A binder for this site on a bacterial DUF4160 domain-containing protein faces a mixed chemical problem. It must fit a loop bearing an acid, a glycine and a proline, a partly hydrophobic stretch of strand, and a helix carrying both positive and negative charges. Covering such a surface displaces water from polar groups, a cost that packing and hydrogen bonds must repay.

Target sequence: MGTVLRIGAWRVMIYTQDHRPSHVHVVSGAGRAKILLNCPDGPAVPEHARGMDAAILRRLVREIENELTRLCNAWRETHGNF

Starting binder, a 121-residue nanobody: QGQLVESGGGLVQPGGSLRLSCADAGDISNVLMLAWYRQAPGKERELVARIVLDGTINYADFVKGRFTISRDNAKSTLYLQMNSLKPEDTAMYYCARKTLIPGTTRVGTYWGQGTRVTVSA

Folding the sequences together gives this model.
Amino acid sequence: MGTVLRIGAWRVMIYTQDHRPSHVHVVSGAGRAKILLNCPDGPAVPEHARGMDAAILRRLVREIENELTRLCNAWRETHGNF
Amino acid sequence: QGQLVESGGGLVQPGGSLRLSCADAGDISNVLMLAWYRQAPGKERELVARIVLDGTINYADFVKGRFTISRDNAKSTLYLQMNSLKPEDTAMYYCARKTLIPGTTRVGTYWGQGTRVTVSA
């Protein structure tokens, strides 16, 4: 389990014990979100979020979309499929 | 639901240009993503370019600035301008629309029938 991307104070993480469908966890001291990646081609869809307002969530989703290929590859390296 | 219909494919010499169009009568209110895909003989279908709902655009690495995706909302038409075409761009090109299934986080994908692009001398 580890951080695969950082967005300011937020860490984007893939857990080794998680299951499909492909997703990331986005965490900080203030809150967390689970965002479905819909690999390989997206779009990213937030499933659960707390400790952030809607604007912060939209920014996080946008940044994840911009890094989607990298994140999907990291998921595949960890879990083998999407 | 609406049907996606691609056009604009054809035979072109290397270095040439084509503009693909995709007419889409679908309801824009639940559209999450519009995209172009391609499938070359013996290969898996691959993403070429996408526009997500917030207007963010992404291209596959192999595009390298040669293609431009765009949308005319008034005409419900998605475009792919293809310049500096290479033989490896030879493929069937498909447009796709991804929508959010109401009341869920699940995504449905709708495909066109495809338009053929052949790049050869």

All structures and binding outcomes here are computed predictions, not measurements. Residues are numbered sequentially along each chain, without an antibody numbering scheme. Each variant is made from the running best, initially the starting binder, and compared with it.

## Variant 1: K98D

Grafting K98D onto the running best loosens its predicted grip on the target. Lys98, in the binder's CDR3, hydrogen-bonds to the backbone of target Gly42 and rests against Pro43. Aspartate is shorter, oppositely charged and unable to donate that bond, which may explain why the variant has no reliable binding pose. Lys98 stays.

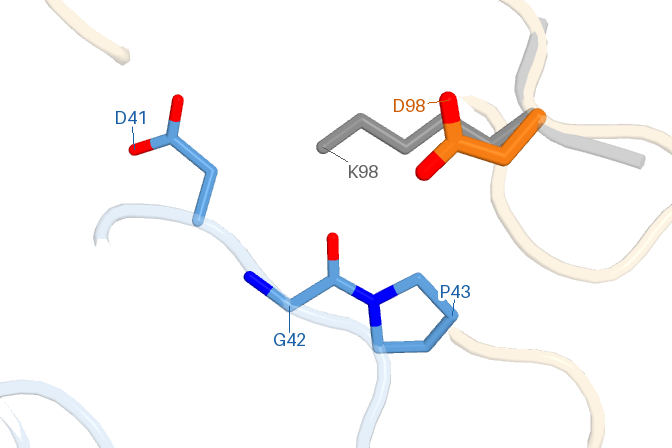
K98D is overlaid on the earlier pose near target Asp41, Gly42 and Pro43, with the old side chain gray, the new one orange and target residues blue. Dashes in these pictures mark polar contacts in a single prediction; the text counts only contacts that most of the models share.

## Variant 2: T105M

The sequence containing T105M is predicted to bind about as tightly as before. Thr105 in CDR3 lies against target Val45 and Glu47, whereas methionine keeps only Glu47. Elsewhere, binder Val107 gains contact with target Asn38, and binder Arg50 loses its hydrogen bond to the backbone of target Glu65. These changes may roughly cancel, and threonine is retained.

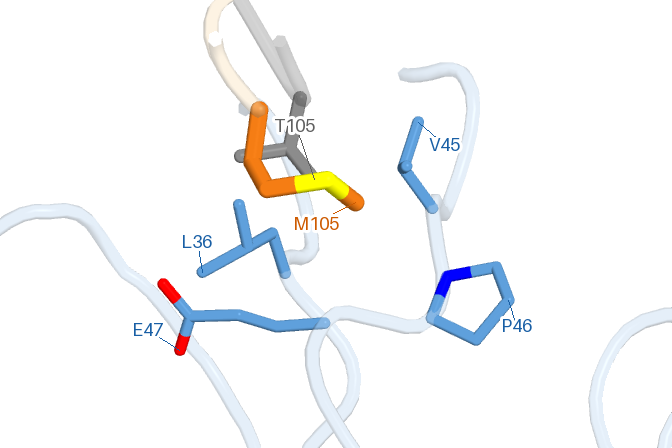
T105M is shown beside target Leu36, Val45, Pro46 and Glu47.

## Variant 3: L32F

Carrying L32F, the binder forms a weaker modelled interaction than the running best. Leu32 in CDR1 sits against target Pro43. Aromatic rings often pair well with proline, but here no dependable pose emerges, perhaps because the larger, rigid ring fits the space poorly. Leucine stays.

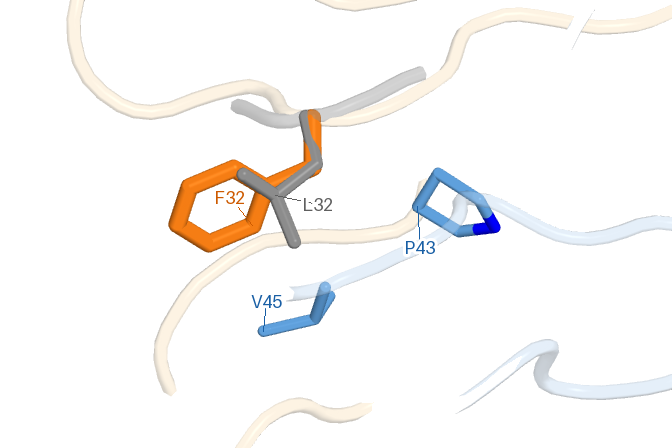
L32F is overlaid on the earlier pose beside target Pro43 and Val45.

## Variant 4: D54N, K98R and V107D

For D54N, K98R and V107D together, the computed verdict is detrimental. In the running best, Asp54 in CDR2 forms a salt bridge with target Arg62, binder Lys98 holds the target loop, and binder Val107 grazes target Asn38, Pro43 and Val45. The replacements remove a charge, enlarge a donor and introduce an acid. The variant cannot be placed with confidence, and the set is dropped with no single culprit identified.

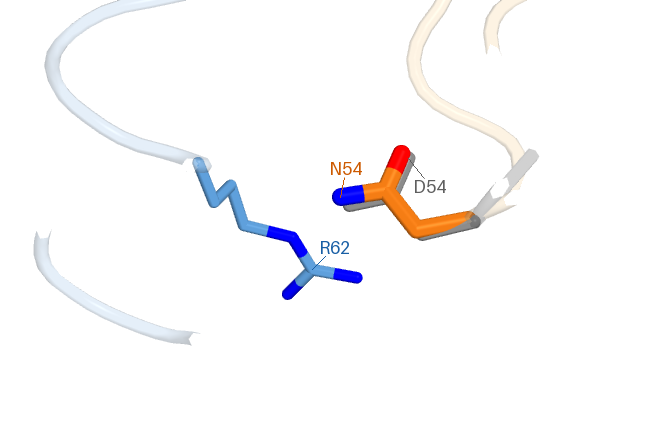
D54N is overlaid on the earlier pose beside target Arg62.

## Variant 5: K98L

In terms of predicted binding, K98L is a step backward. Leucine offers hydrocarbon for target Pro43 but cannot reproduce lysine's hydrogen bond to Gly42, and the pose becomes uncertain. Taken with K98D, this suggests that lysine's reach and charged tip matter, and it is kept.

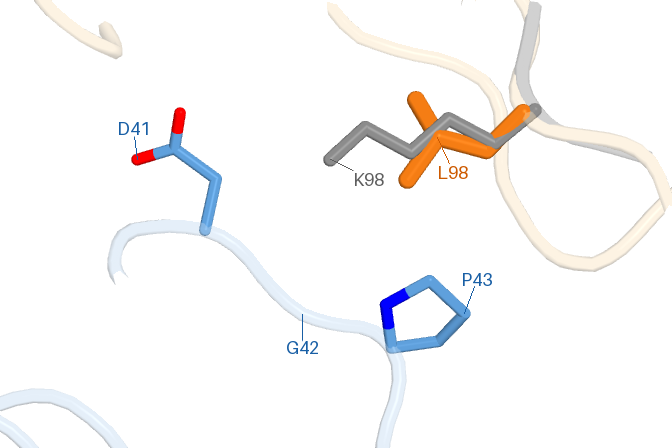
K98L is overlaid on the earlier pose near target Asp41, Gly42 and Pro43.

## Variant 6: V107E

When the binder is modified by V107E, its predicted affinity falls. Val107 in CDR3 only brushes target Asn38, Pro43 and Val45, yet glutamate leaves no trustworthy pose. A charge may be costly so near the nonpolar proline and valine. The replacement is discarded.

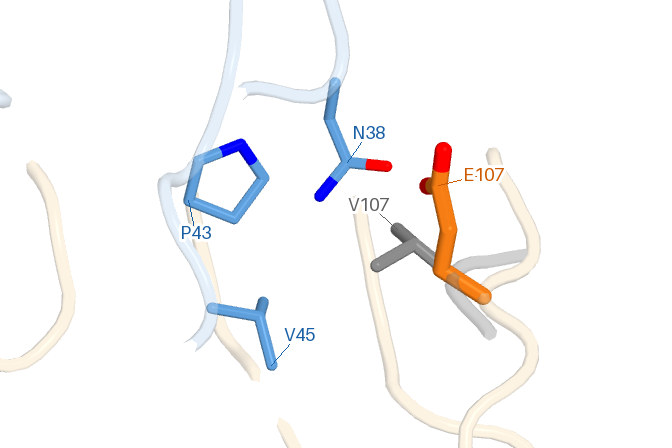
V107E is overlaid on the earlier pose near target Asn38, Pro43 and Val45.

## Variant 7: V52T

Introducing V52T into the running best greatly improves its predicted grip. Val52 in CDR2 scarcely reaches target Pro43 and Glu65, while threonine settles against Glu65. Binder Met33 also gains contact with target Gly42, and binder Thr56 with target Glu65 and Asn66. Exchanging a methyl for a hydroxyl hardly alters size, so the gain may reflect closer seating of the surrounding residues in this background. This becomes the running best.

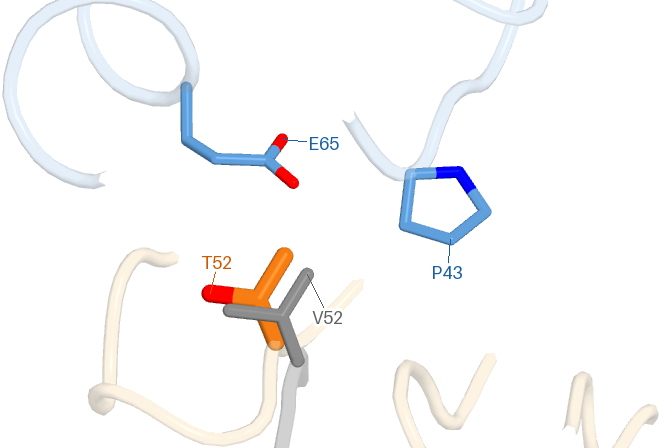
V52T is shown with target Pro43 and Glu65.

## Variant 8: T52H and L100I

The sequence containing T52H and L100I is predicted to bind far more loosely. Beforehand, binder Thr52 meets target Glu65, and Leu100 in CDR3 lightly touches target Val45; afterward, no pose is reliable. Histidine may crowd the helix, although isoleucine's different branching could also contribute. Neither is kept.

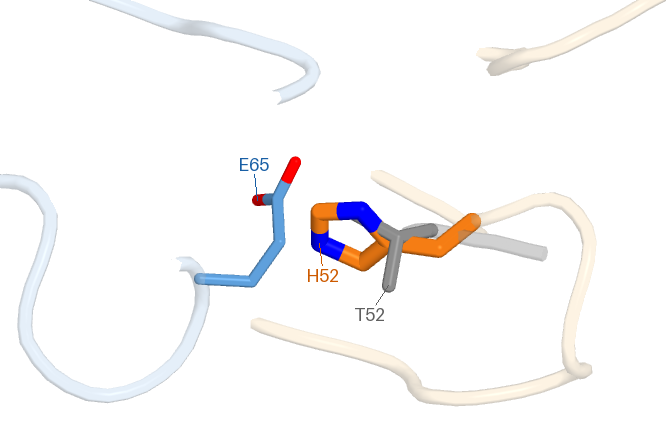
T52H is shown beside target Glu65.

## Variant 9: D54L and T105V

With D54L and T105V, the binder's modelled interaction is stronger than that of the running best. Binder Asp54 at this stage leans on target Arg62 alone, whereas leucine spans Arg58, Val61 and Arg62. Binder position 105 extends its contact from target Glu47 to include Leu36 and Val45. Target Glu65 gains hydrogen bonds from binder Thr52 and Thr56 but loses its salt bridge with binder Arg50.

Broader nonpolar packing is a plausible cause, since even arginine offers a hydrocarbon stem. Both replacements are carried forward, with their separate contributions unknown.

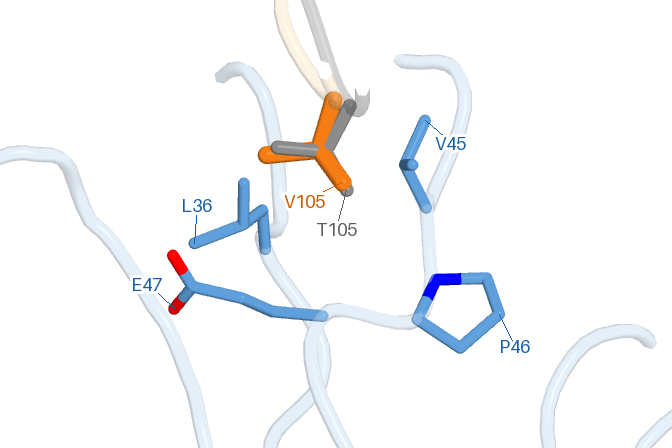
T105V is shown with target Leu36, Val45, Pro46 and Glu47.

## Variant 10: L54Y and T56K

The prediction for L54Y with T56K is unfavorable. At binder position 54, tyrosine keeps target Val61 and Arg62 but loses Arg58. At position 56, lysine hydrogen-bonds to target Asn66 but gives up threonine's bond and packing with Glu65. Contacts also disappear between binder Met33 and target Asp41, and between binder Val105 and target Val45. The new bond apparently cannot repay these losses, and the pair is dropped.

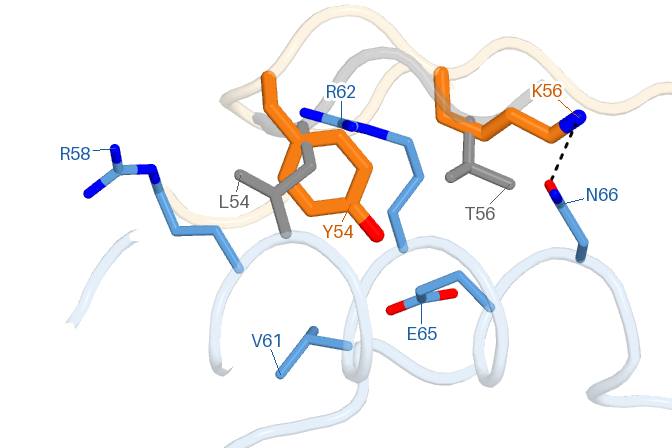
L54Y and T56K are shown with target Arg58, Val61, Arg62, Glu65 and Asn66.

## Variant 11: T52V

For predicted binding, T52V is neither a clear gain nor a clear loss. Valine still lies against target Glu65, although that residue loses its hydrogen bonds from binder positions 52 and 56. In possible compensation, binder Arg50 regains its salt bridge to Glu65, and binder Thr56 bonds to target Asn66. Threonine's earlier advantage thus seems to depend on its surroundings. Thr52 remains.

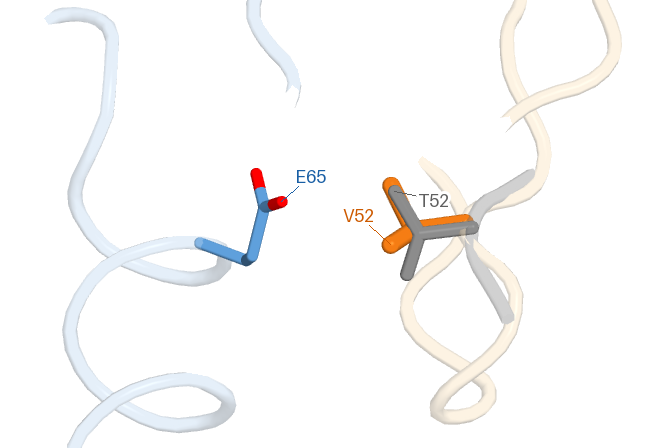
T52V is shown beside target Glu65.

## Variant 12: M33W, L100M and V107S

Modified by M33W, L100M and V107S, the binder falls sharply in predicted affinity. Met33 in CDR1 normally covers target Asp41, Gly42 and Pro43, while binder Leu100 and Val107 now meet target Val45 and Pro43, respectively. Tryptophan may be too bulky, or serine too small and polar, but the variant gives no dependable pose and the effects cannot be separated. All are discarded.

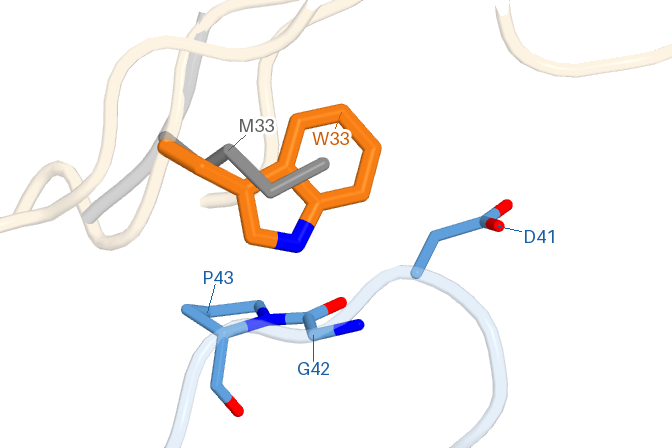
M33W is overlaid on the earlier pose near target Asp41, Gly42 and Pro43.

## Variant 13: T56V

Grafting T56V onto the running best tightens its predicted grip. This CDR2 position gives up its hydrogen bond to target Glu65, stays against Glu65 and Asn66, and adds Arg62. A hydrogen bond that competes with water can be worth little, so the added packing plausibly outweighs it. Val56 is carried forward.

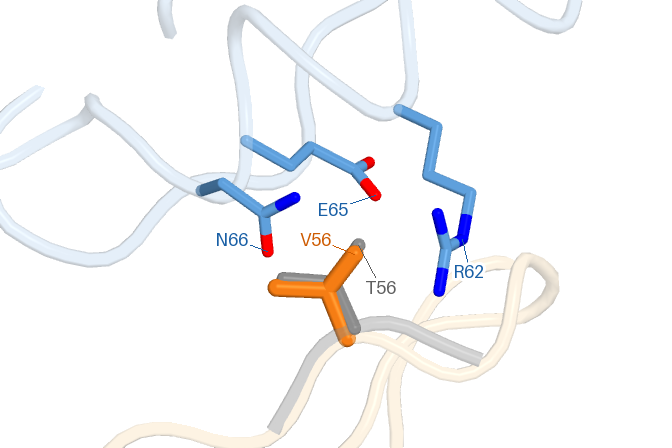
T56V is shown with target Arg62, Glu65 and Asn66.

## Variant 14: I28T, T99S and G108R

The sequence containing I28T, T99S and G108R is expected to bind more tightly. Position 28 lies in CDR1 and the others in CDR3, and none touches the target consistently before or after. The contacts therefore do not explain the gain. All three join the running best.

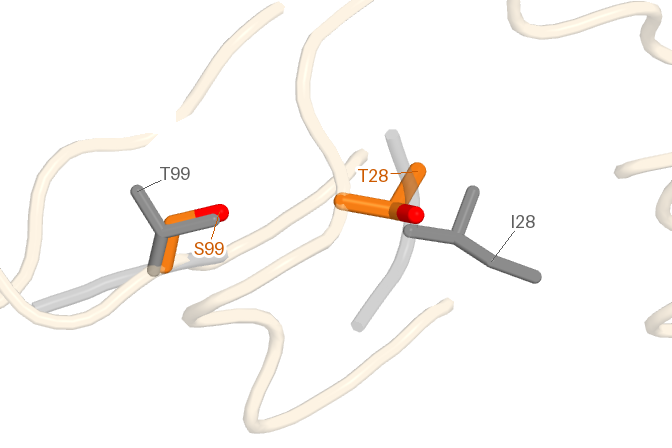
I28T and T99S are shown, with no target residue near enough to draw.

## Variant 15: M33T, R50Y and L54E

Carrying M33T, R50Y and L54E, the binder forms a far weaker modelled interaction. Threonine shortens the side chain covering the target loop, tyrosine replaces the arginine bonded to the backbone of target Glu65, and glutamate puts a charge where leucine meets the helix. Any of these could account for the lack of a credible pose, and none is kept.

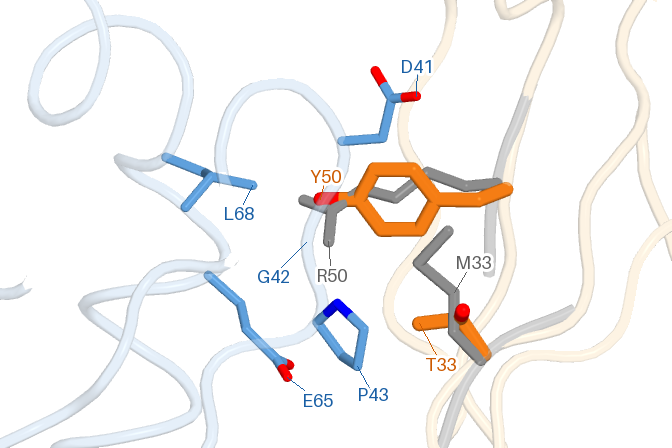
R50Y and M33T are overlaid on the earlier pose near target Asp41, Gly42, Pro43, Glu65 and Leu68.

## Variant 16: R50K and T52K

The computed verdict on R50K with T52K is strongly detrimental. Binder Lys52 forms a salt bridge with target Glu65, but binder Lys50 loses arginine's bond to that residue's backbone and only skims target Asp41. The binder shifts, separating its Met33 from target Asp41 and its Leu54 from target Arg58 and Val61. The new charge pair seems to come at the expense of overall fit. Both replacements are dropped.

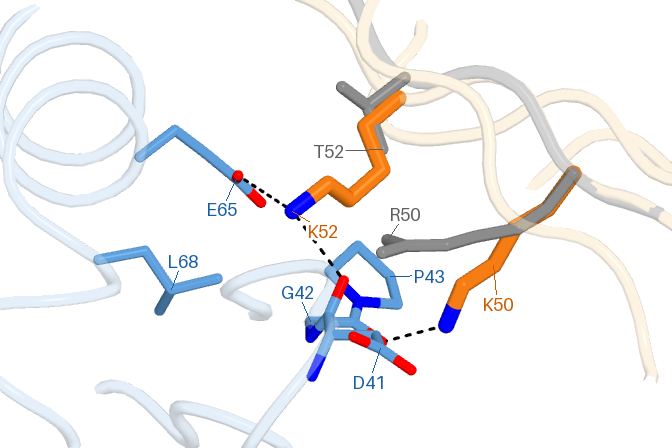
R50K and T52K are shown near target Asp41, Gly42, Pro43, Glu65 and Leu68, with the old binder overlaid on the new pose.

## Variant 17: M33K

In terms of predicted binding, M33K is a large step backward. Lysine hydrogen-bonds to the backbone of target Asp41 and still meets Pro43, but loses methionine's packing against Asp41 and Gly42. Target Glu65 regains a salt bridge with binder Arg50 while losing its bond from binder Thr52. Uncharged cover appears to suit this part of the loop better than an added polar bond, and Met33 stays.

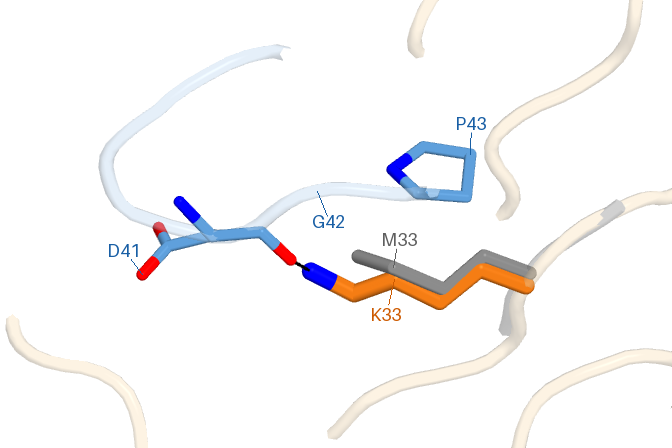
M33K is shown with target Asp41, Gly42 and Pro43.

## What the predictions favor

The best design overall is variant 14, which carries I28T, V52T, D54L, T56V, T99S, T105V and G108R. Its interface is modelled with confidence, and it is predicted to bind far better than the starting binder.

Final sequence: QGQLVESGGGLVQPGGSLRLSCADAGDTSNVLMLAWYRQAPGKERELVARITLLGVINYADFVKGRFTISRDNAKSTLYLQMNSLKPEDTAMYYCARKSLIPGTVRVRTYWGQGTRVTVSA

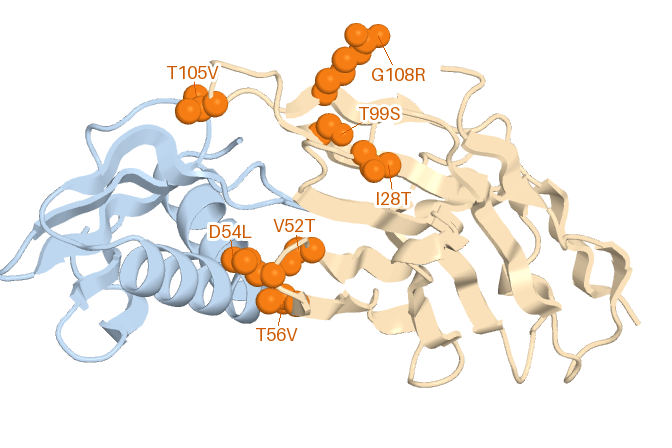
The final complex shows the target in pale blue and the binder in pale orange, with side chains that differ from the start as orange spheres.

At the target's Asp41–Pro43 loop, the predictions favor aliphatic cover from binder Leu32, Met33, Val107 and framework Leu47. Hydrogen bonds complete it, from framework Tyr37 to target Asp41 and from binder Lys98 to the backbone of target Gly42. Along the target strand, binder Val105 meets Leu36, Val45 and Glu47; the longer methionine brings no predicted gain over threonine there.

On the target helix, the predictions favor compact packing despite the charged surface. Binder Leu54 and Val56 supply it, with threonine or valine at position 52, while binder Arg50 bonds to the backbone of target Glu65.

In the binder, the predictions argue against phenylalanine at 32, lysine at 33, glutamate at 107, and aspartate or leucine at 98. Larger residues at 52, 54 and 56 are also suspect, though tested only in combinations. Across this site, a new hydrogen bond or salt bridge appears a poor trade when it costs established packing.